# Reworking a nanobody against a sulfur carrier protein

A site that mixes aromatic and aliphatic side chains with charged and polar ones poses a chemical problem: a binder must cover the greasy parts without burying polar groups that have no partner. Here such a site lay on the molybdopterin synthase sulfur carrier subunit of a BD1-7 clade bacterium, and the binder was a 119-residue nanobody. All structures and binding effects were computational predictions, with no experimental measurements behind them.

Target sequence: MIRVLFFAKLREDLGVESLDIGFDSDIQSIHDIIARIRDQRGNDFADNITADGIVTALNHQIVKGNLPVNDGDEVAFFPPVSGG

Starting nanobody: EVQLVESGGGVVQPGGSLRLSCAASGSTFTLIAAAWYRQAPGKQRELVALIFSTGSTISADSVKGRFTISRVNAKDTVYLQMNSLRPEDTALYYCYMFRRGGGSVKDYWGQGTLVTVSS

Modelled complex:
Amino acid sequence: MIRVLFFAKLREDLGVESLDIGFDSDIQSIHDIIARIRDQRGNDFADNITADGIVTALNHQIVKGNLPVNDGDEVAFFPPVSGG
Amino acid sequence: EVQLVESGGGVVQPGGSLRLSCAASGSTFTLIAAAWYRQAPGKQRELVALIFSTGSTISADSVKGRFTISRVNAKDTVYLQMNSLRPEDTALYYCYMFRRGGGSVKDYWGQGTLVTVSS
């Protein structure tokens, strides 16, 4: 399983604090995780986690680009927060 | 109910240093992550630095090498050490904590502490 966390306003807007994504042959990278989330939760959900200003972390480290993932990894999405 | 209390803001000259503190009170929740955000006049709030309960940290490129986030487990307190301050660092700085307890997670925001960098 790969655990996906949503922080701050992103958690409130999505109504979900975390998701568990099954690690299978179709999941090899961060973009694959996002595609699975889009398939399971819809375009609005996925667009929120890919919007400009979203910070992505892999195993508690900020990352850029489509990095590979392994079973047991944790992916976190942090929004820029406006207004509190 | 958890309250976050920021302190340490103030007026400093360019090149100066400040240390911001954020203390949580009244909580039985376990800290997952804490962060400092800032908002300058007319701009959107931006992430400055984040620390996970594991001790791993993330910093914005604009402050990398100048600001250091840290925490003290026993006091449930998060710090932001700000060195080599510049006028563009002038902003209201907010503490944020993301905590786990009772099978759920909650996030908390402070009211902010003002940092002004000017001669």

Residues are numbered sequentially along each chain, not by an antibody scheme. Each step modified the incumbent, the best design so far, and was compared with it. The first incumbent was the starting nanobody, which could not be placed on the target with confidence.

## Step 1: Position 52

With leucine in place of the binder's Phe52, in CDR2, predicted affinity fell. Leucine kept the position hydrophobic but gave up the flat aromatic ring. Neither version had a dependable binding geometry, so no lost contact could be identified. The substitution was dropped.

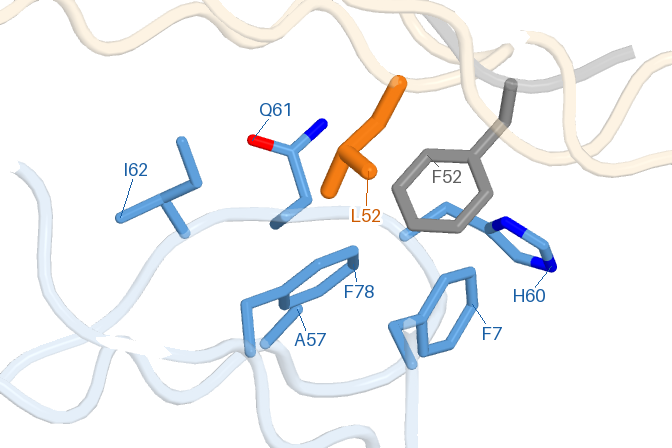
Leucine (orange) in place of Phe52 (gray), with target residues in blue, including Phe7, His60, Ile62 and Phe78. In every panel, a dashed line is a polar contact in that particular model; some don't hold up in repeat predictions, and the text doesn't count them.

## Step 2: Position 100

Lysine in place of Arg100, in the binder's CDR3, was computed to be unfavorable. The positive charge remained, but a compact amine offers fewer hydrogen bonds than arginine's broad guanidinium. With both placements uncertain, that explanation could not be checked, and arginine stayed.

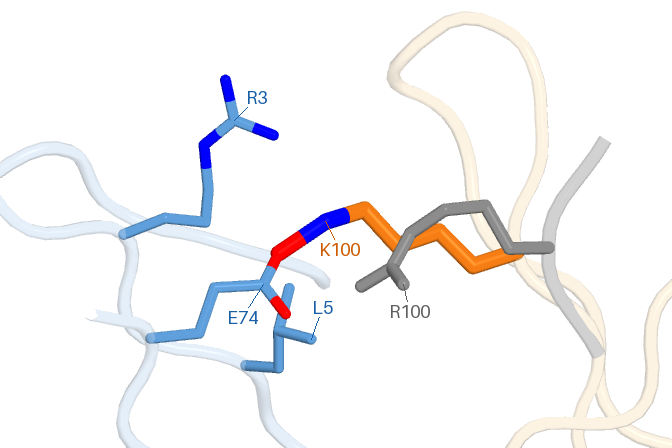
Lysine in place of Arg100, with the old binder overlaid on the new pose and target Arg3, Leu5 and Glu74 shown.

## Step 3: Position 98

Methionine in place of CDR3's Phe98 reduced predicted binding. A rigid ring became a flexible chain, which generally costs more entropy to hold still. No trustworthy contacts were available for either side chain, and the incumbent stood.

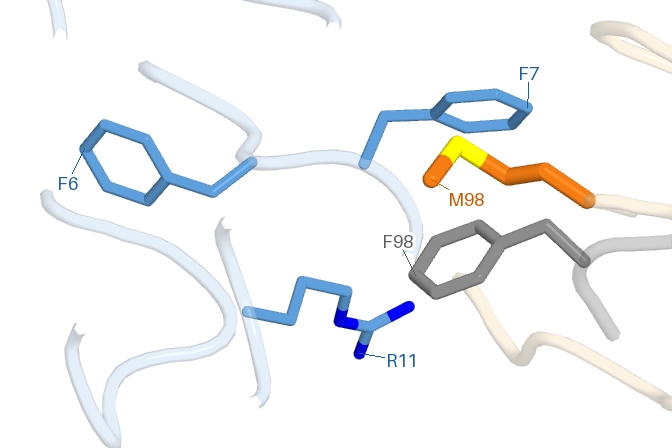
Methionine in place of Phe98, with target Phe6, Phe7 and Arg11.

## Step 4: Position 32

In CDR1, phenylalanine in place of Ile32 was predicted to impair binding. The ring added hydrophobic bulk, but the complex remained too poorly defined to show whether there was room for it. Isoleucine was retained.

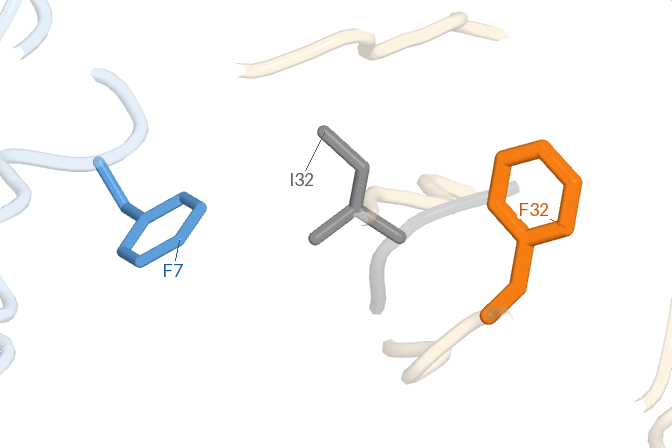
Phenylalanine in place of Ile32, with target Phe7.

## Step 5: Positions 52, 59, 98 and 103

This step put tyrosine in place of Phe52 and asparagine in place of Ser59 in CDR2, along with tryptophan in place of Phe98 and aspartate in place of Gly103 in CDR3. Predicted affinity fell. Both aromatics gained a hydrogen-bond donor, and a flexible glycine gave way to an acid. No reliable pose emerged and no single substitution could be blamed, so the set was discarded.

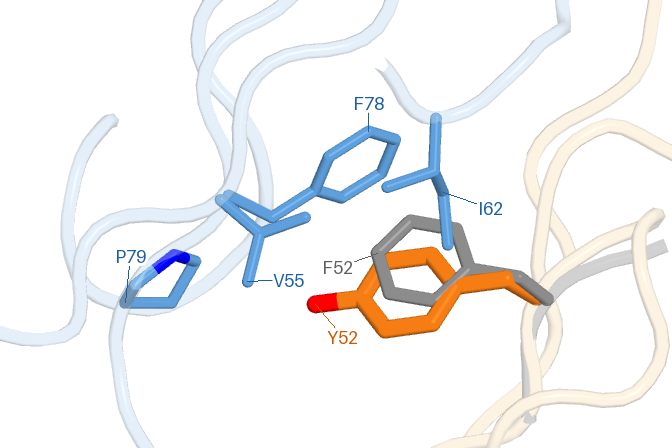
Tyrosine in place of Phe52, with the old binder overlaid on the new pose and target Val55, Ile62, Phe78 and Pro79 shown.

## Step 6: Position 56

Leucine in place of Ser56, in CDR2, was computed to be unfavorable. It exchanged a small hydroxyl-bearing side chain for a larger, greasy one. The uncertain models could not distinguish crowding from a lost polar interaction, and serine stayed.

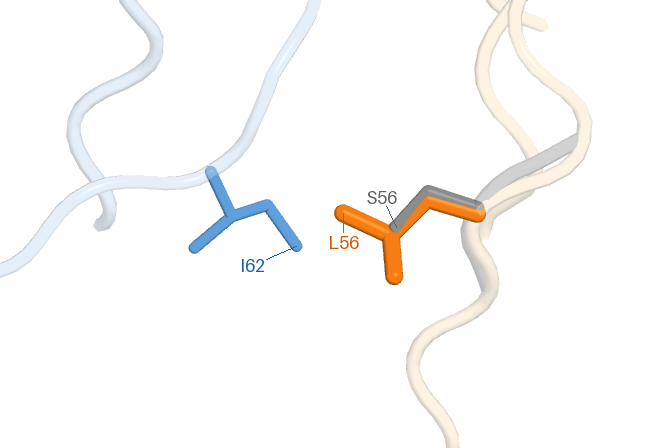
Leucine in place of Ser56, with the old binder overlaid on the new pose and target Ile62 shown.

## Step 7: Position 52

With tryptophan in place of Phe52, predicted binding was reduced, and the incumbent held. The docking was still unresolved. Since the smaller leucine had also lost, this CDR2 position may have needed a particular shape more than hydrophobic area alone.

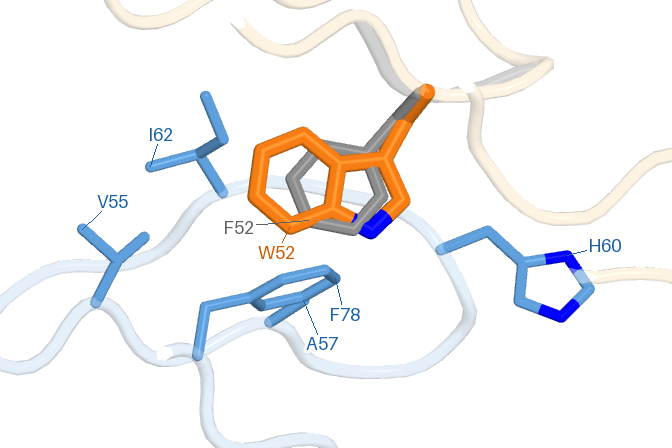
Tryptophan in place of Phe52, with the old binder overlaid on the new pose and target Val55, Ala57, His60, Ile62 and Phe78 shown.

## Step 8: Position 107

Leucine in place of Asp107, late in CDR3, lowered predicted affinity. The side chains have similar branched outlines, but leucine carries no charge. Neither could be assigned a firm partner on the target, and the substitution was set aside.

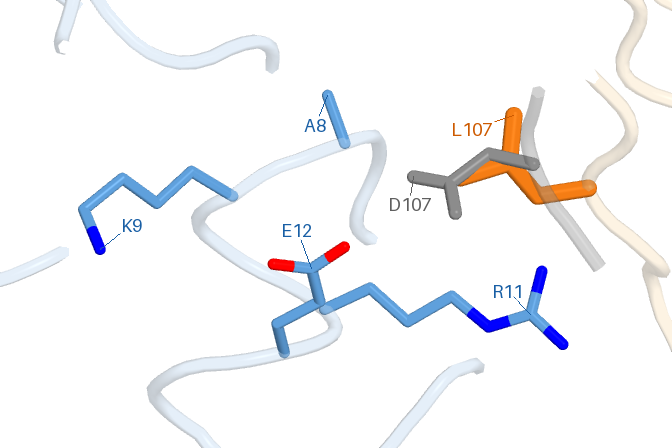
Leucine in place of Asp107, with target Ala8, Lys9, Arg11 and Glu12.

## Step 9: Position 107

Isoleucine in place of Asp107 was predicted to impair binding, so aspartate remained. Two differently branched hydrocarbons had now lost here, suggesting that the carboxylate was useful, although there was still no credible interface to show why.

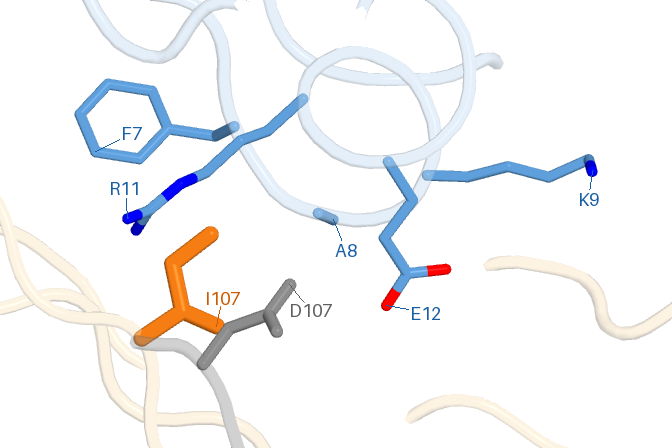
Isoleucine in place of Asp107, with target Phe7, Ala8, Lys9, Arg11 and Glu12.

## Step 10: Positions 32, 33, 52 and 96

Leucine in place of Ile32 and valine in place of Ala33 in CDR1 were combined with isoleucine in place of Phe52 in CDR2 and glycine in place of Tyr96 in CDR3. The combination was computed to be unfavorable and was dropped. Removing two aromatic rings may have cost packing surface, but the binder's position was unsettled and the individual effects were inseparable.

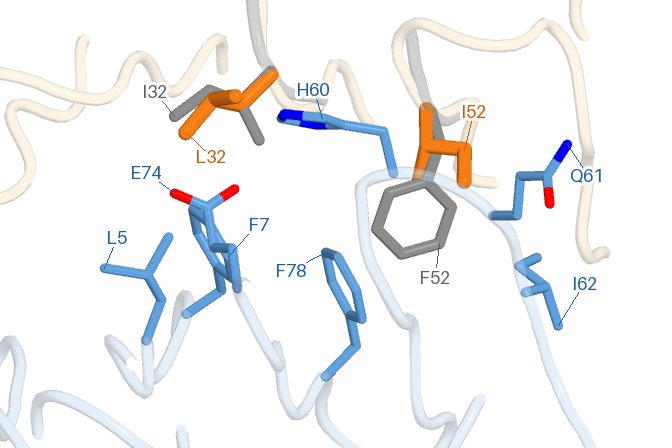
Isoleucine in place of Phe52 and leucine in place of Ile32, with the old binder overlaid on the new pose and target residues including Phe7, His60 and Phe78 shown.

## Step 11: Positions 50, 98, 104 and 107

Aspartate in place of Leu50 in CDR2 came with three CDR3 substitutions: aspartate in place of Phe98, glycine in place of Ser104 and phenylalanine in place of Asp107. Predicted binding was reduced. Two hydrophobic positions became acidic while an acidic one became hydrophobic. No dependable contacts revealed which change mattered, and none was kept.

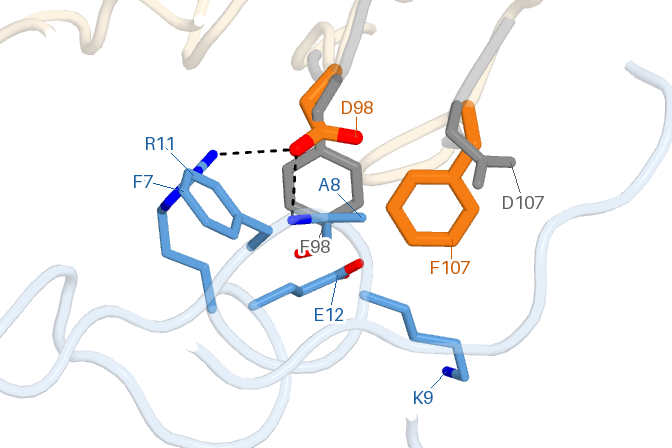
Aspartate in place of Phe98 and phenylalanine in place of Asp107, with the old binder overlaid on the new pose and target residues including Phe7, Lys9 and Arg11 shown.

## Step 12: Position 52

Glutamine in place of Phe52 lowered predicted affinity. A polar amide thus joined leucine and tryptophan in failing to match phenylalanine in CDR2. The pose was again too uncertain to supply a reason, and the starting nanobody remained the incumbent.

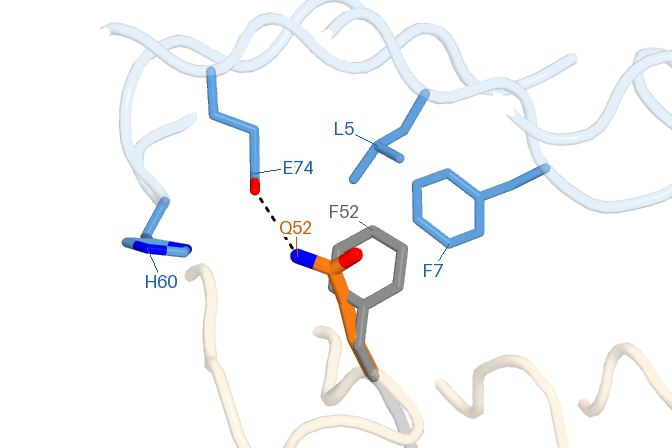
Glutamine in place of Phe52, with the old binder overlaid on the new pose and target Leu5, Phe7, His60 and Glu74 shown.

## Step 13: Position 105

With aspartate in place of Val105, in CDR3, predicted affinity rose sharply. The valine version had no well-defined placement, whereas Asp105 could be located, grazing the target's Arg3, Leu5, Arg11 and Glu17.

An acid near two arginines plausibly gained electrostatic attraction that valine could not offer, perhaps helping to orient the nanobody. Such light contacts did not by themselves explain so large a gain, however. This design became the incumbent.

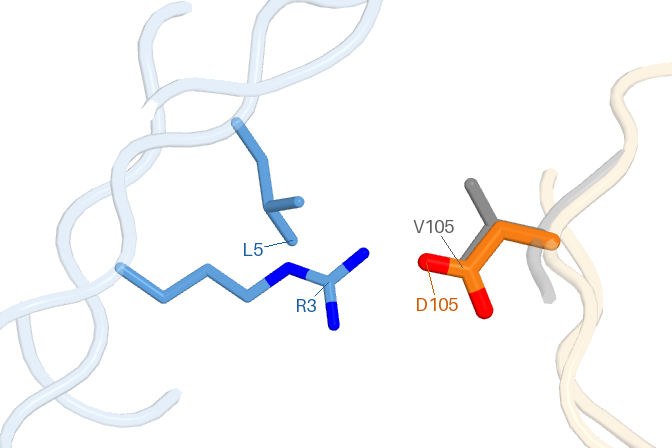
Aspartate in place of Val105, with the old binder overlaid on the new pose and target Arg3 and Leu5 shown.

## Step 14: Positions 58, 103, 104 and 106

Tyrosine in place of Ile58 in CDR2 was joined in CDR3 by arginine in place of Gly103, arginine in place of Ser104 and phenylalanine in place of Lys106. Predicted binding was improved, and all four were carried forward with Asp105.

The binder's Ile58 had rested against target Val55 and Ile62, while Tyr58 kept only Val55. Gly103 had lacked a persistent partner, and Arg103 merely brushed the like-charged target Arg3. Positions 104 and 106 made no lasting contact before or after. These contacts did not account for the gain, and the credit belonged to the group as a whole.

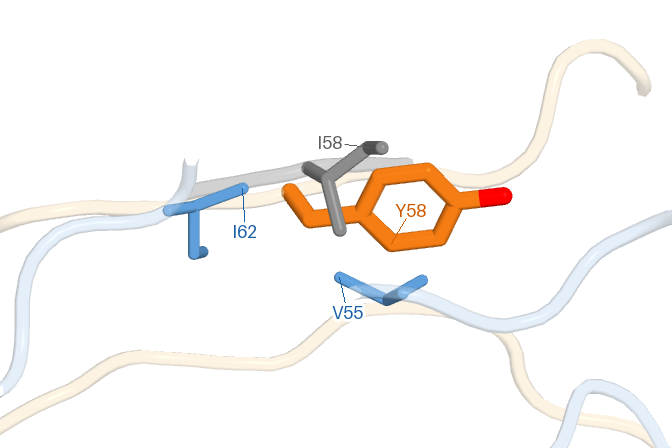
Tyrosine in place of Ile58, with target Val55 and Ile62.

## Step 15: Position 99

Phenylalanine in place of Arg99, in CDR3, left predicted binding essentially unchanged. Neither side chain consistently reached the target, which probably explained why so different a chemistry mattered so little. Elsewhere, the binder's Tyr58 picked up contact with target Ile62, without a clear benefit. The incumbent kept its arginine.

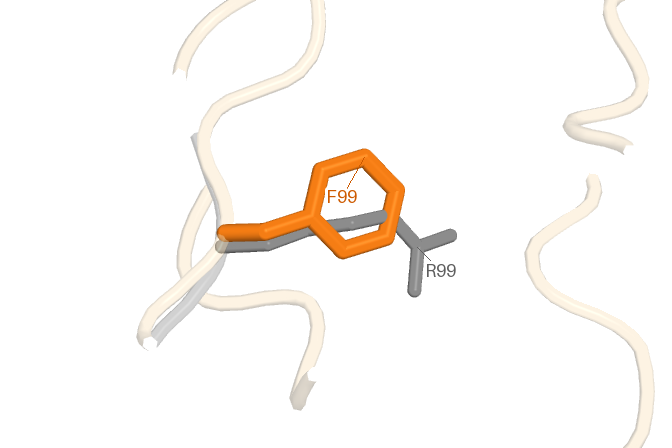
Phenylalanine in place of Arg99, with no target residue close enough to be drawn.

## Step 16: Position 53

Aspartate in place of Ser53, in CDR2, was predicted to improve binding. Serine had only skimmed the target's His60, whereas aspartate formed a hydrogen bond with it. A carboxylate reaches farther than serine's hydroxyl and is a strong acceptor, so the new bond was a likely source of the gain. The substitution was kept.

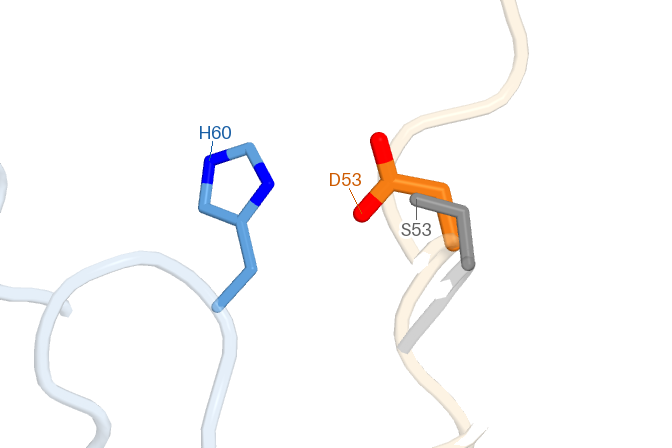
Aspartate in place of Ser53, with target His60.

## What this target wants from a binder

The best design overall carried Asp53, Tyr58, Arg103, Arg104, Asp105 and Phe106. Its predicted binding was far better than that of the start, and its interface was modelled with confidence.

Final nanobody: EVQLVESGGGVVQPGGSLRLSCAASGSTFTLIAAAWYRQAPGKQRELVALIFDTGSTYSADSVKGRFTISRVNAKDTVYLQMNSLRPEDTALYYCYMFRRGGRRDFDYWGQGTLVTVSS

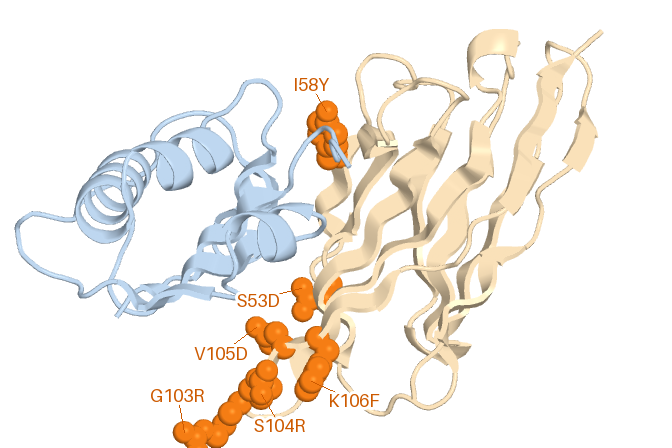
The whole final complex, with the target in pale blue, the binder in pale orange and side chains that differ from the start as orange spheres.

The predictions favored hydrophobic cover for the patch around target Phe7 and Phe78. In the final model, the binder's Phe52 lay against both, as well as Ala57, His60 and Ile62. The binder's Ala33 and Tyr96 also met both rings, Phe98 covered target Leu5 and Phe7, and Leu50 covered target Val55, Ile62 and Phe78. The nanobody framework extended the interface, with Tyr37, Arg45 and Leu47 hydrogen-bonding to the target backbone at Pro79, Ser82 and Pro80, respectively.

Around this patch, the predictions favored matched polar groups. The binder's Asp105 and Asp107 formed salt bridges with target Arg3 and Arg11, respectively. Its Arg100 paired with target Glu74, despite lying near the like-charged Arg3. Along the target's His60 to Ile62 stretch, the binder's Asp53, Thr54 and Ser56 supplied hydrogen bonds, while its Ile32 packed against His60.

The predictions argued against hydrocarbons at binder position 107, leucine at 56, lysine at 100, methionine at 98, phenylalanine at 32, and leucine, tryptophan or glutamine at 52. Those comparisons preceded any reliable pose, so the final contacts explain them only by inference. The clearest computed preference was to keep the hydrophobic contacts intact and flank them with acids facing the target's Arg3, Arg11 and His60.